# Side-chain replacements in a nanobody against a NIPSNAP family protein

The target is a NIPSNAP family protein from an unclassified Microbacterium.

Target sequence: MITCVVTYTVDPVRIEAFEEFAQAWMELVSRHGGIHHGYFLPSEGKSDEALALFTFPSFADYETYRERFGIDPEFIAADRIRDDSGCVIRYERTFMRPLLPDTAL

Starting nanobody, numbered sequentially like the target: QVQLQESGGGLVQAGGSLRLSCAASGTPLSLRTNGWYRQAPGKERELVAGISPGGFTSYADSVKSRFTISRDNAKNTVYLQMNSLKPEDTAVYYCAAKDYGDPKWAYWGQGTQVTVSS

Folding the sequences together gives this model.
Amino acid sequence: MITCVVTYTVDPVRIEAFEEFAQAWMELVSRHGGIHHGYFLPSEGKSDEALALFTFPSFADYETYRERFGIDPEFIAADRIRDDSGCVIRYERTFMRPLLPDTAL
Amino acid sequence: QVQLQESGGGLVQAGGSLRLSCAASGTPLSLRTNGWYRQAPGKERELVAGISPGGFTSYADSVKSRFTISRDNAKNTVYLQMNSLKPEDTAVYYCAAKDYGDPKWAYWGQGTQVTVSS
Repeated sequence: MITCVVTYTVDPVRIEAFEEFAQAWMELVSRHGGIHHGYFLPSEGKSDEALALFTFPSFADYETYRERFGIDPEFIAADRIRDDSGCVIRYERTFMRPLLPDTAL
Repeated sequence: QVQLQESGGGLVQAGGSLRLSCAASGTPLSLRTNGWYRQAPGKERELVAGISPGGFTSYADSVKSRFTISRDNAKNTVYLQMNSLKPEDTAVYYCAAKDYGDPKWAYWGQGTQVTVSS
């Protein structure tokens, strides 16, 4: 199993658009072979950092999910929420081996 | 330097067929997501068909079952087979490619005109 950790720098005045983007992407990951552990939004501390975590059975399954980017209509629609609003300033992606509790999230 | 060159456009009667070609130089298309866009006068540019590095294909609803995208890795060329052409398919057709990690379509051809007469 492989977990994708995405760290976002978000525009705080556009957080509602980021939430819409996040809702769409949680559904896309779940429909395309992943388990989404959720988005974690600013509360106390930095106002512009967000985190997402989701897990695939393998890098091969992750790559199958990635094949749809830019050409699948649902993925394009989700990207437009981000791109039209400018809610994401930048992001970084890191892949990690998960160690999760049996009843986690 | 990456270049995309479309060919195969022209004038065709409704119900006819055309095959568009997009030959690339300077990069392997097989490592990128490739797409065909079209733009009719006064309309927004739209993605017509796409093919991923692993061979996943996607189509706009308006062309589904009539158009087929394919790639020949040995020739570094992407094709769009257009069957059962309609007057509403009249547009400039653009070949495009994007990097795996880039949200933007980084490379574009000059376009080729397709005109479907009634």

All structures and binding effects here are computed, not measured.

## Gly101 to Asp

Gly101, in the binder's CDR3, only grazes the target's Arg66 and Tyr91. If we replace it with Asp, do we lose predicted affinity?

Result: No, we gain it. Asp101 forms salt bridges with target Arg66 and Arg93 and a backbone hydrogen bond to Tyr91. Pairing an acid with two arginines probably outweighs binder Tyr100's lost contact with target Glu63. This variant becomes the parent, the design that further replacements build on.

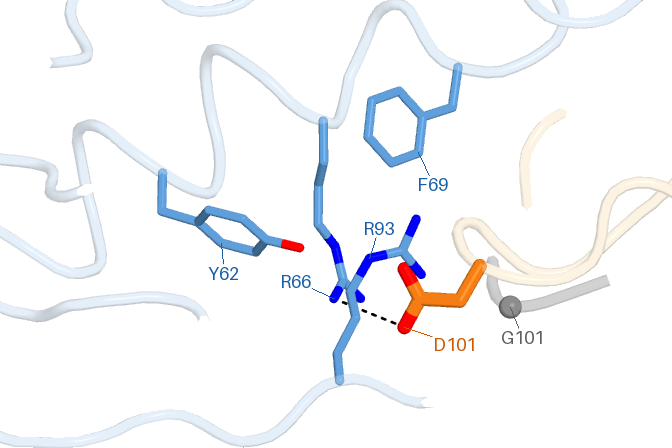
Gly101 to Asp, with the old residue gray, the new one orange and target Tyr62, Arg66, Phe69 and Arg93 blue. The close-ups each come from a single predicted structure, whose polar contacts are dashed; only those that persist from model to model count as bonds in the text.

## Pro103 to Phe

Pro103, in CDR3, lightly brushes target Arg82 and Tyr91. Would Phe make the binder better?

Result: Probably not; predicted binding looks about unchanged. The ring rests against Tyr91, apparently to little benefit. The parent stays.

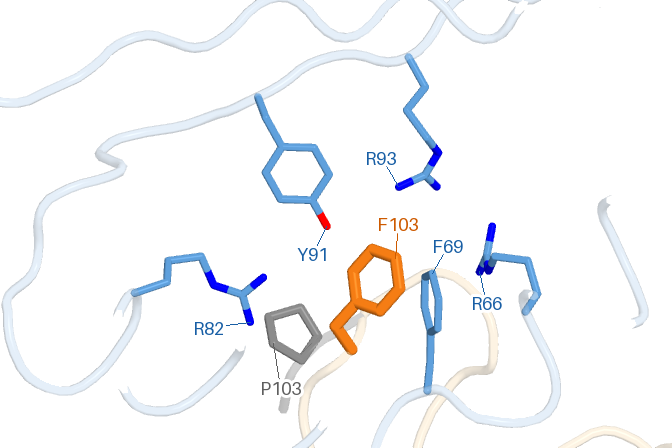
Pro103 to Phe near target Arg82, Tyr91 and Arg93.

## Thr33 to Tyr and Ser52 to His

Thr33 in CDR1 lies against target Ile71, and Ser52 in CDR2 hydrogen-bonds to target Glu67. Is predicted binding better with Tyr33 and His52, or not?

Result: It's far worse, and both are dropped. The model cannot place the binder reliably. Either ring, or both, may crowd a closely fitting site.

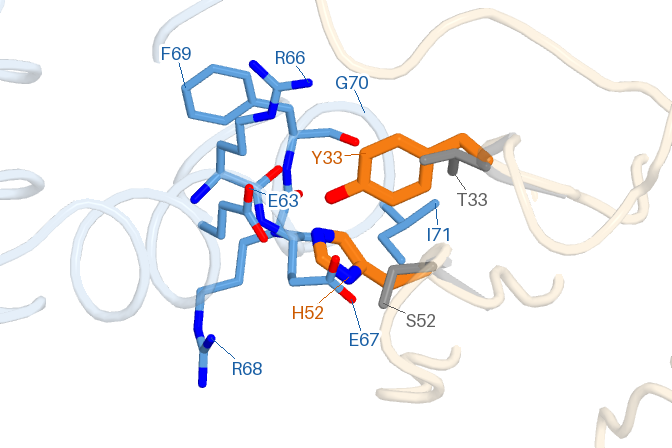
Thr33 to Tyr and Ser52 to His, overlaid on the parent's pose near target Glu67 and Ile71.

## Tyr100 to Pro

Tyr100, in CDR3, leans on target Arg66. Is predicted binding preserved in the Pro100 variant?

Result: Preserved and improved. Pro100 keeps that contact, while neighboring Asp101 gains packing against Arg66 and a backbone hydrogen bond to target Arg93. Proline may stiffen the loop in a shape that presents the acid well. This is the new parent.

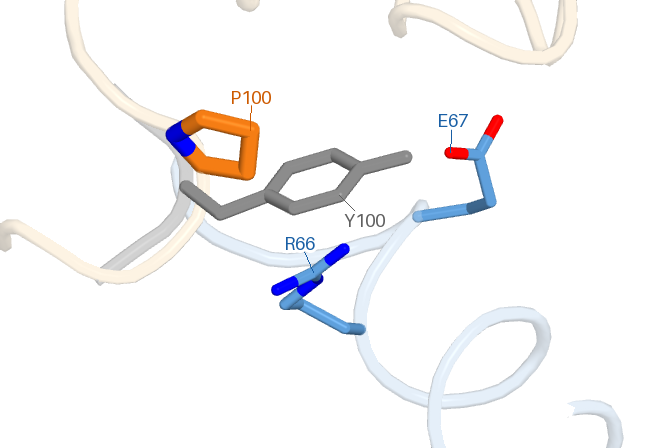
Tyr100 to Pro beside target Arg66 and Glu67.

## Ser58 to Gly

Ser58, in CDR2, sits against target Ile71 and hydrogen-bonds to its backbone. Tighter or looser predicted binding with Gly?

Result: Neither, really. Gly58 hardly reaches Ile71, but binder Trp105 gains contact with target Gly70. The serine's bond seems dispensable here, though the parent retains it.

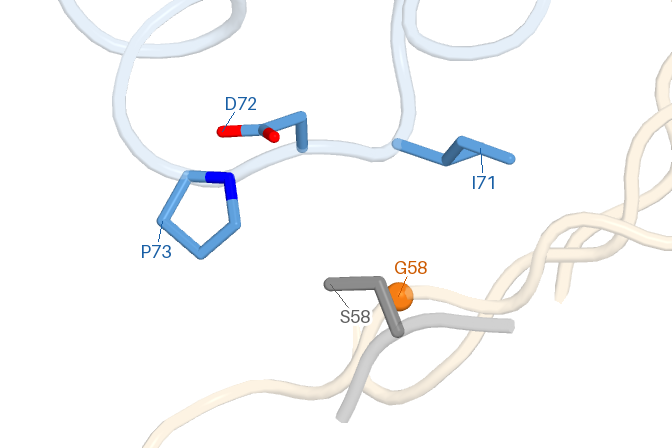
Ser58 to Gly near target Ile71, Asp72 and Pro73.

## Ser52 to Ala and Pro103 to Phe

Ser52 hydrogen-bonds to target Glu67, and Pro103 now rests on target Arg82. Is the variant with Ala52 and Phe103 predicted to bind better than, worse than or the same as the parent?

Result: Better, and both are carried forward. Ala52 still touches Glu67, which gains hydrogen bonds from the backbone of binder Gly55 and Phe56. Phe103 covers target Arg82 and Tyr91. Removing the hydroxyl may let CDR2 settle around Glu67, but Ala52 is never tested alone, so the credit stays with the pair.

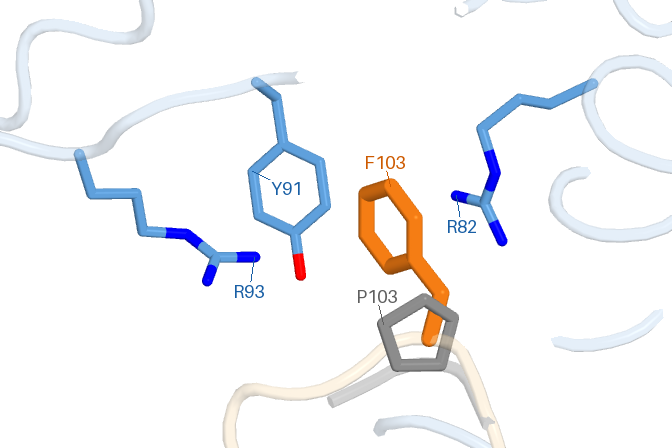
Pro103 to Phe beside target Arg82, Tyr91 and Arg93.

## Pro53 to Val and Asp101 to Asn

Pro53 in CDR2 grazes target Glu67. Asp101 pairs with target Arg66 and Arg93 and hydrogen-bonds to Tyr62. If we introduce Val53 and Asn101, do we lose predicted affinity?

Result: Yes, it falls sharply, and the parent stays. Val53 remains marginal, while Asn101 only brushes Arg66, and binder Phe56, Pro100 and Phe103 each lose a contact. The missing charge is a likely cause, though losing proline may also disturb CDR2.

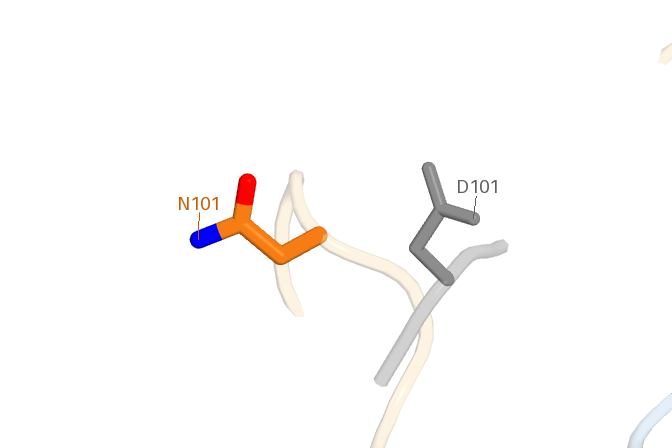
Asp101 to Asn, with the parent overlaid on the variant's pose and no target residue near enough to draw.

## Pro100 to Glu

Pro100 rests against target Arg66. Would Glu make the binder better?

Result: Probably not; predicted binding looks far worse. Glu100 scarcely meets Arg66, and Asp101 loses its salt bridge there and its bond to target Tyr62. The second acid seems to unsettle the loop instead of pairing with the arginine. Pro100 stays.

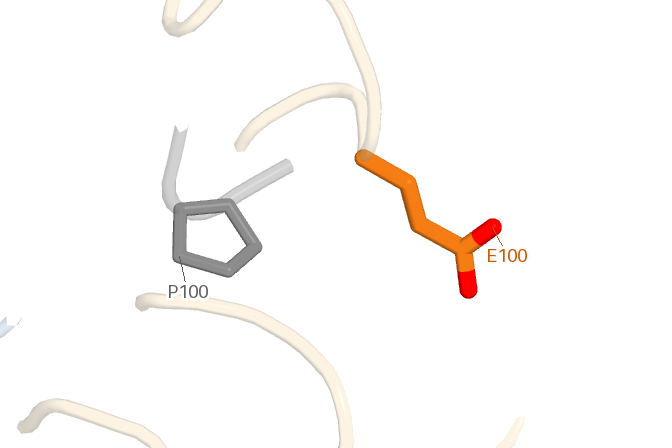
Pro100 to Glu, with the parent overlaid on the variant's pose and no target residue within drawing range.

## Pro53 to Leu and Phe56 to Val

Pro53 makes glancing contact with target Glu67, while Phe56, also in CDR2, spans target Glu67, Arg68, Ile71 and Asp72. Is predicted binding better with Leu53 and Val56, or not?

Result: No, it's much worse, so neither is kept. Leu53 adds no contact, Val56 reaches only Glu67, and binder Thr33 leaves Ile71. Valine is probably too small for this patch, although Leu53 may share the blame.

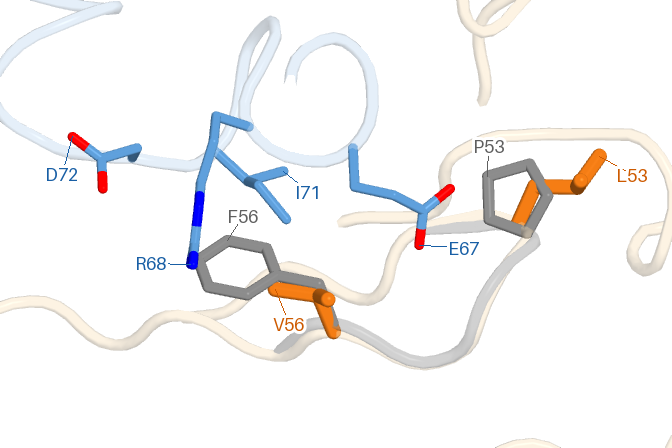
Pro53 to Leu and Phe56 to Val near target Glu67, Arg68, Ile71 and Asp72.

## Phe56 to Tyr and Trp105 to Phe

Phe56 covers that same patch, and Trp105 in CDR3 lies on target Gly70 and Ile71. Is predicted binding preserved with Tyr56 and Phe105?

Result: Preserved and improved, giving a new parent. Tyr56 keeps the ring's contacts and adds a hydrogen bond to target Asp72, while Phe105 holds Ile71. Binder Lys98 now engages target Phe69 and binder Phe103 reaches target Trp25, though Asp101 releases Tyr62. Both the added hydroxyl and the smaller ring could contribute.

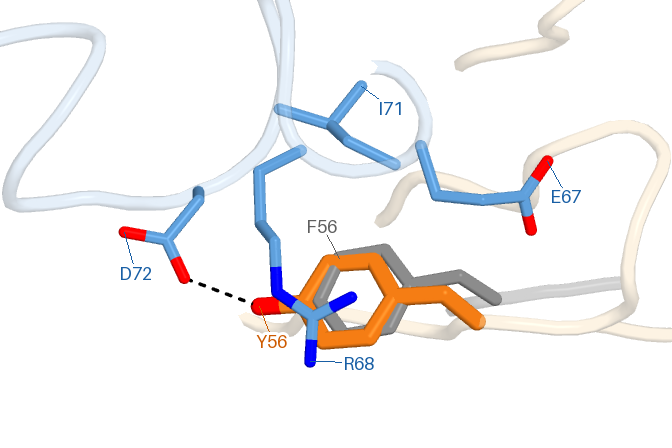
Phe56 to Tyr beside target Glu67, Arg68, Ile71 and Asp72.

## Tyr56 to Leu and Ser58 to Gly

Tyr56 hydrogen-bonds to target Glu67 and Asp72, and Ser58 to the backbone of target Ile71. Tighter or looser predicted binding with Leu56 and Gly58?

Result: Looser, so the parent stands. Leu56 still touches target Glu67, Arg68 and Ile71, but all three hydrogen bonds go, and Asp101 regaining target Tyr62 does not compensate. Since Gly58 alone was tolerated earlier, losing the tyrosine is the likelier cause.

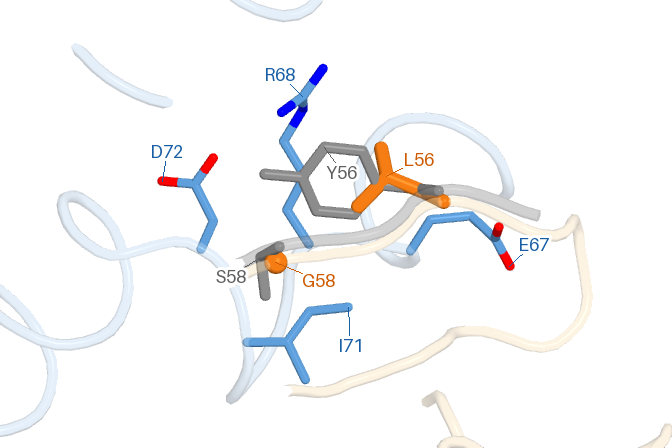
Tyr56 to Leu and Ser58 to Gly near target Glu67, Arg68, Ile71 and Asp72.

## Ser58 to Gly and Asp101 to Gly

Ser58 contacts target Ile71, while Asp101 pairs with target Arg66 and bonds through its backbone to Arg93. With both turned to Gly, is predicted binding better, worse or the same?

Result: Worse, and both are set aside. Gly58 barely meets Ile71. Gly101 keeps the Arg93 bond, but both it and Pro100 lose Arg66. Given the earlier single replacements, the lost salt bridge probably matters most.

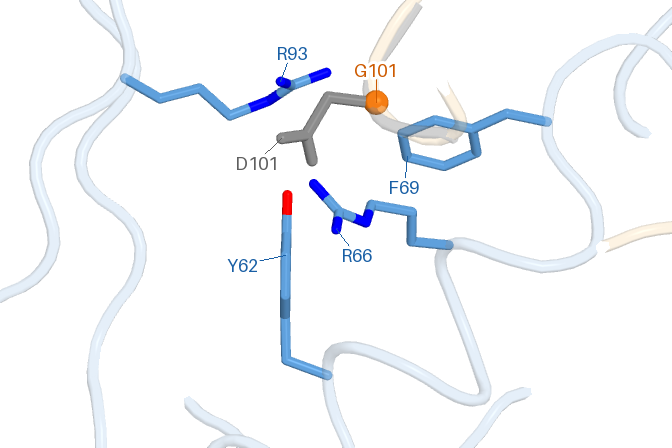
Asp101 to Gly near target Tyr62, Arg66, Phe69 and Arg93.

## Ser58 to Asn

Ser58 touches target Ile71 and bonds to its backbone. If we replace it with Asn, do we lose predicted affinity?

Result: No, it is essentially kept. Asn58 preserves the hydrogen bond without the packing, again suggesting a tolerant position. With no gain, Ser58 remains.

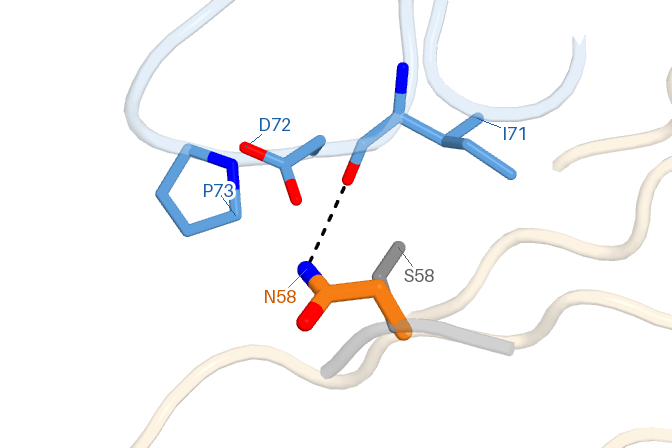
Ser58 to Asn beside target Ile71, Asp72 and Pro73.

## Tyr56 to Phe and Asp101 to Gly

Tyr56 hydrogen-bonds to target Asp72, and Asp101 forms a salt bridge with target Arg66. Would Phe56 with Gly101 make the binder better?

Result: Probably not; predicted binding looks worse. Phe56 keeps the ring's packing and Gly101 the backbone bond to target Arg93, but both side-chain bonds disappear. The hydroxyl's share of the loss cannot be separated from the acid's. The parent stays.

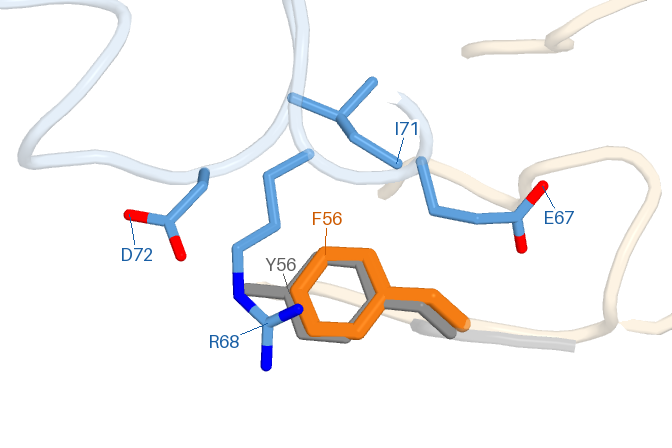
Tyr56 to Phe near target Glu67, Arg68, Ile71 and Asp72.

## Asp101 to Thr

Asp101 holds target Arg66 and Arg93. Is predicted binding better with Thr, or not?

Result: It's far worse, so Asp101 stays. Thr101 makes no lasting contact, binder Pro100 loses Arg66, and binder Lys98 loses packing on target Phe69. Glycine also lacks the charge yet keeps the Arg93 bond, so threonine's branched side chain may additionally distort the loop.

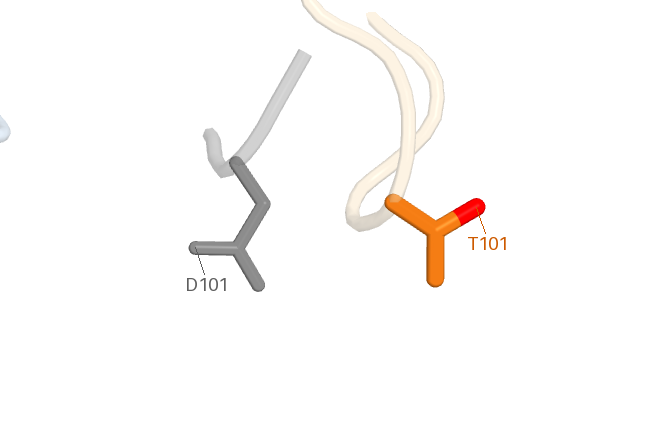
Asp101 to Thr, with the parent overlaid on the variant's pose and no target residue close enough to show.

## Phe105 to Thr

Phe105 lies against target Ile71. Is predicted binding preserved in the Thr105 variant?

Result: No, it's greatly reduced. Thr105 has no stable contact, binder Lys98 leaves target Phe69, and Pro100 trades packing on target Arg66 for a backbone bond. A large hydrophobic ring probably both covers Ile71 and supports CDR3. Phe105 is retained.

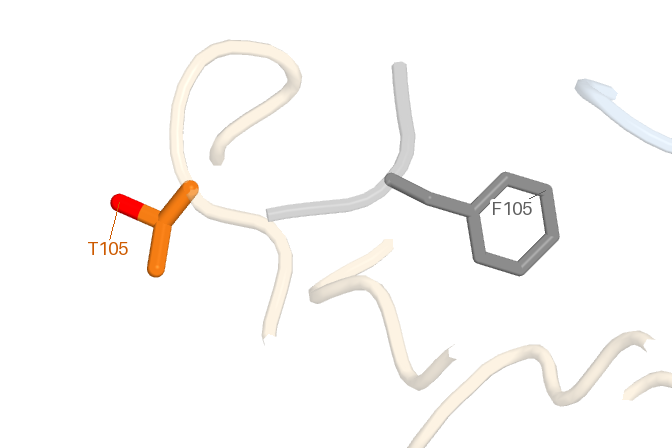
Phe105 to Thr, with the parent overlaid on the variant's pose and no target residue near enough to appear.

## Gly50 to Leu and Ala52 to Arg

In CDR2, Gly50 skims target Ile71 and Ala52 sits against target Glu67. Tighter or looser predicted binding with Leu50 and Arg52?

Result: Much looser, and neither is adopted. No reliable binding pose emerges. Arginine could in principle pair with Glu67, but there may be too little room for one or both larger side chains.

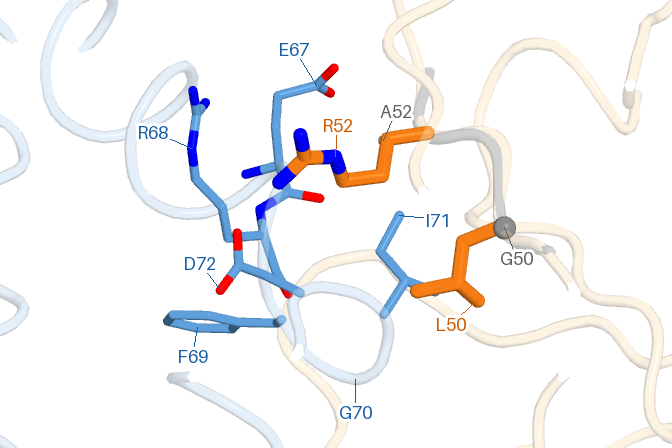
Gly50 to Leu and Ala52 to Arg, overlaid on the parent's pose near target Glu67 and Ile71.

## The resulting design and what the target wants

The best design carries Ala52, Tyr56, Pro100, Asp101, Phe103 and Phe105. It is predicted to bind far better than the starting nanobody, with a confidently modelled interface.

Its sequence: QVQLQESGGGLVQAGGSLRLSCAASGTPLSLRTNGWYRQAPGKERELVAGIAPGGYTSYADSVKSRFTISRDNAKNTVYLQMNSLKPEDTAVYYCAAKDPDDFKFAYWGQGTQVTVSS

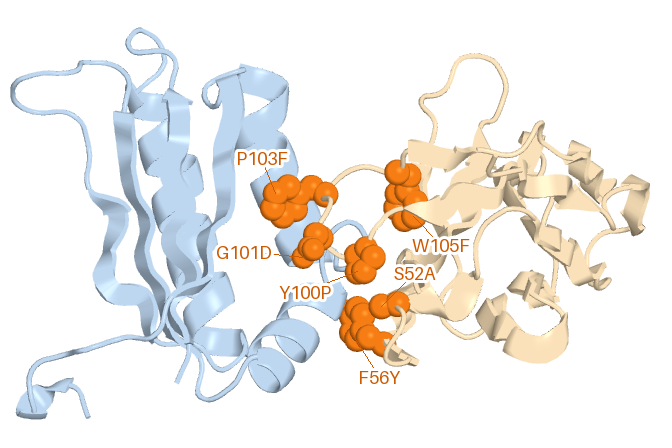
The whole complex, with the target pale blue, the binder pale orange and side chains that differ from the start as orange spheres.

The predictions favor a binder that grips the target from Arg66 to Asp72. Target Arg66 suits an acid at binder position 101, preceded by Pro100, with the loop's backbone bonding to target Arg93. Target Glu67 takes hydrogen bonds from the backbone of binder residues 54 to 56, beside a small residue at 52. An aromatic ring at binder 56 covers target Glu67, Arg68, Ile71 and Asp72, and tyrosine can also bond to Asp72.

Target Ile71 is surrounded by binder Thr33, framework Leu47, Ser58 and Phe105; the models favor a ring at 105 but tolerate Ser, Gly or Asn at 58. Binder Lys98 holds target Phe69, and Lys104 touches target Asp83. Binder Phe103 lies among target Trp25, Phe69, Asp79, Arg82 and Tyr91, although it brought no gain when tried alone.

The predictions argue against removing the acid at binder 101, adding another at 100 or putting threonine at 105. With less certainty, because these were tested only in pairs, they also discourage bulk at 33, 50 and 52, replacing Pro53 and giving up the ring at 56.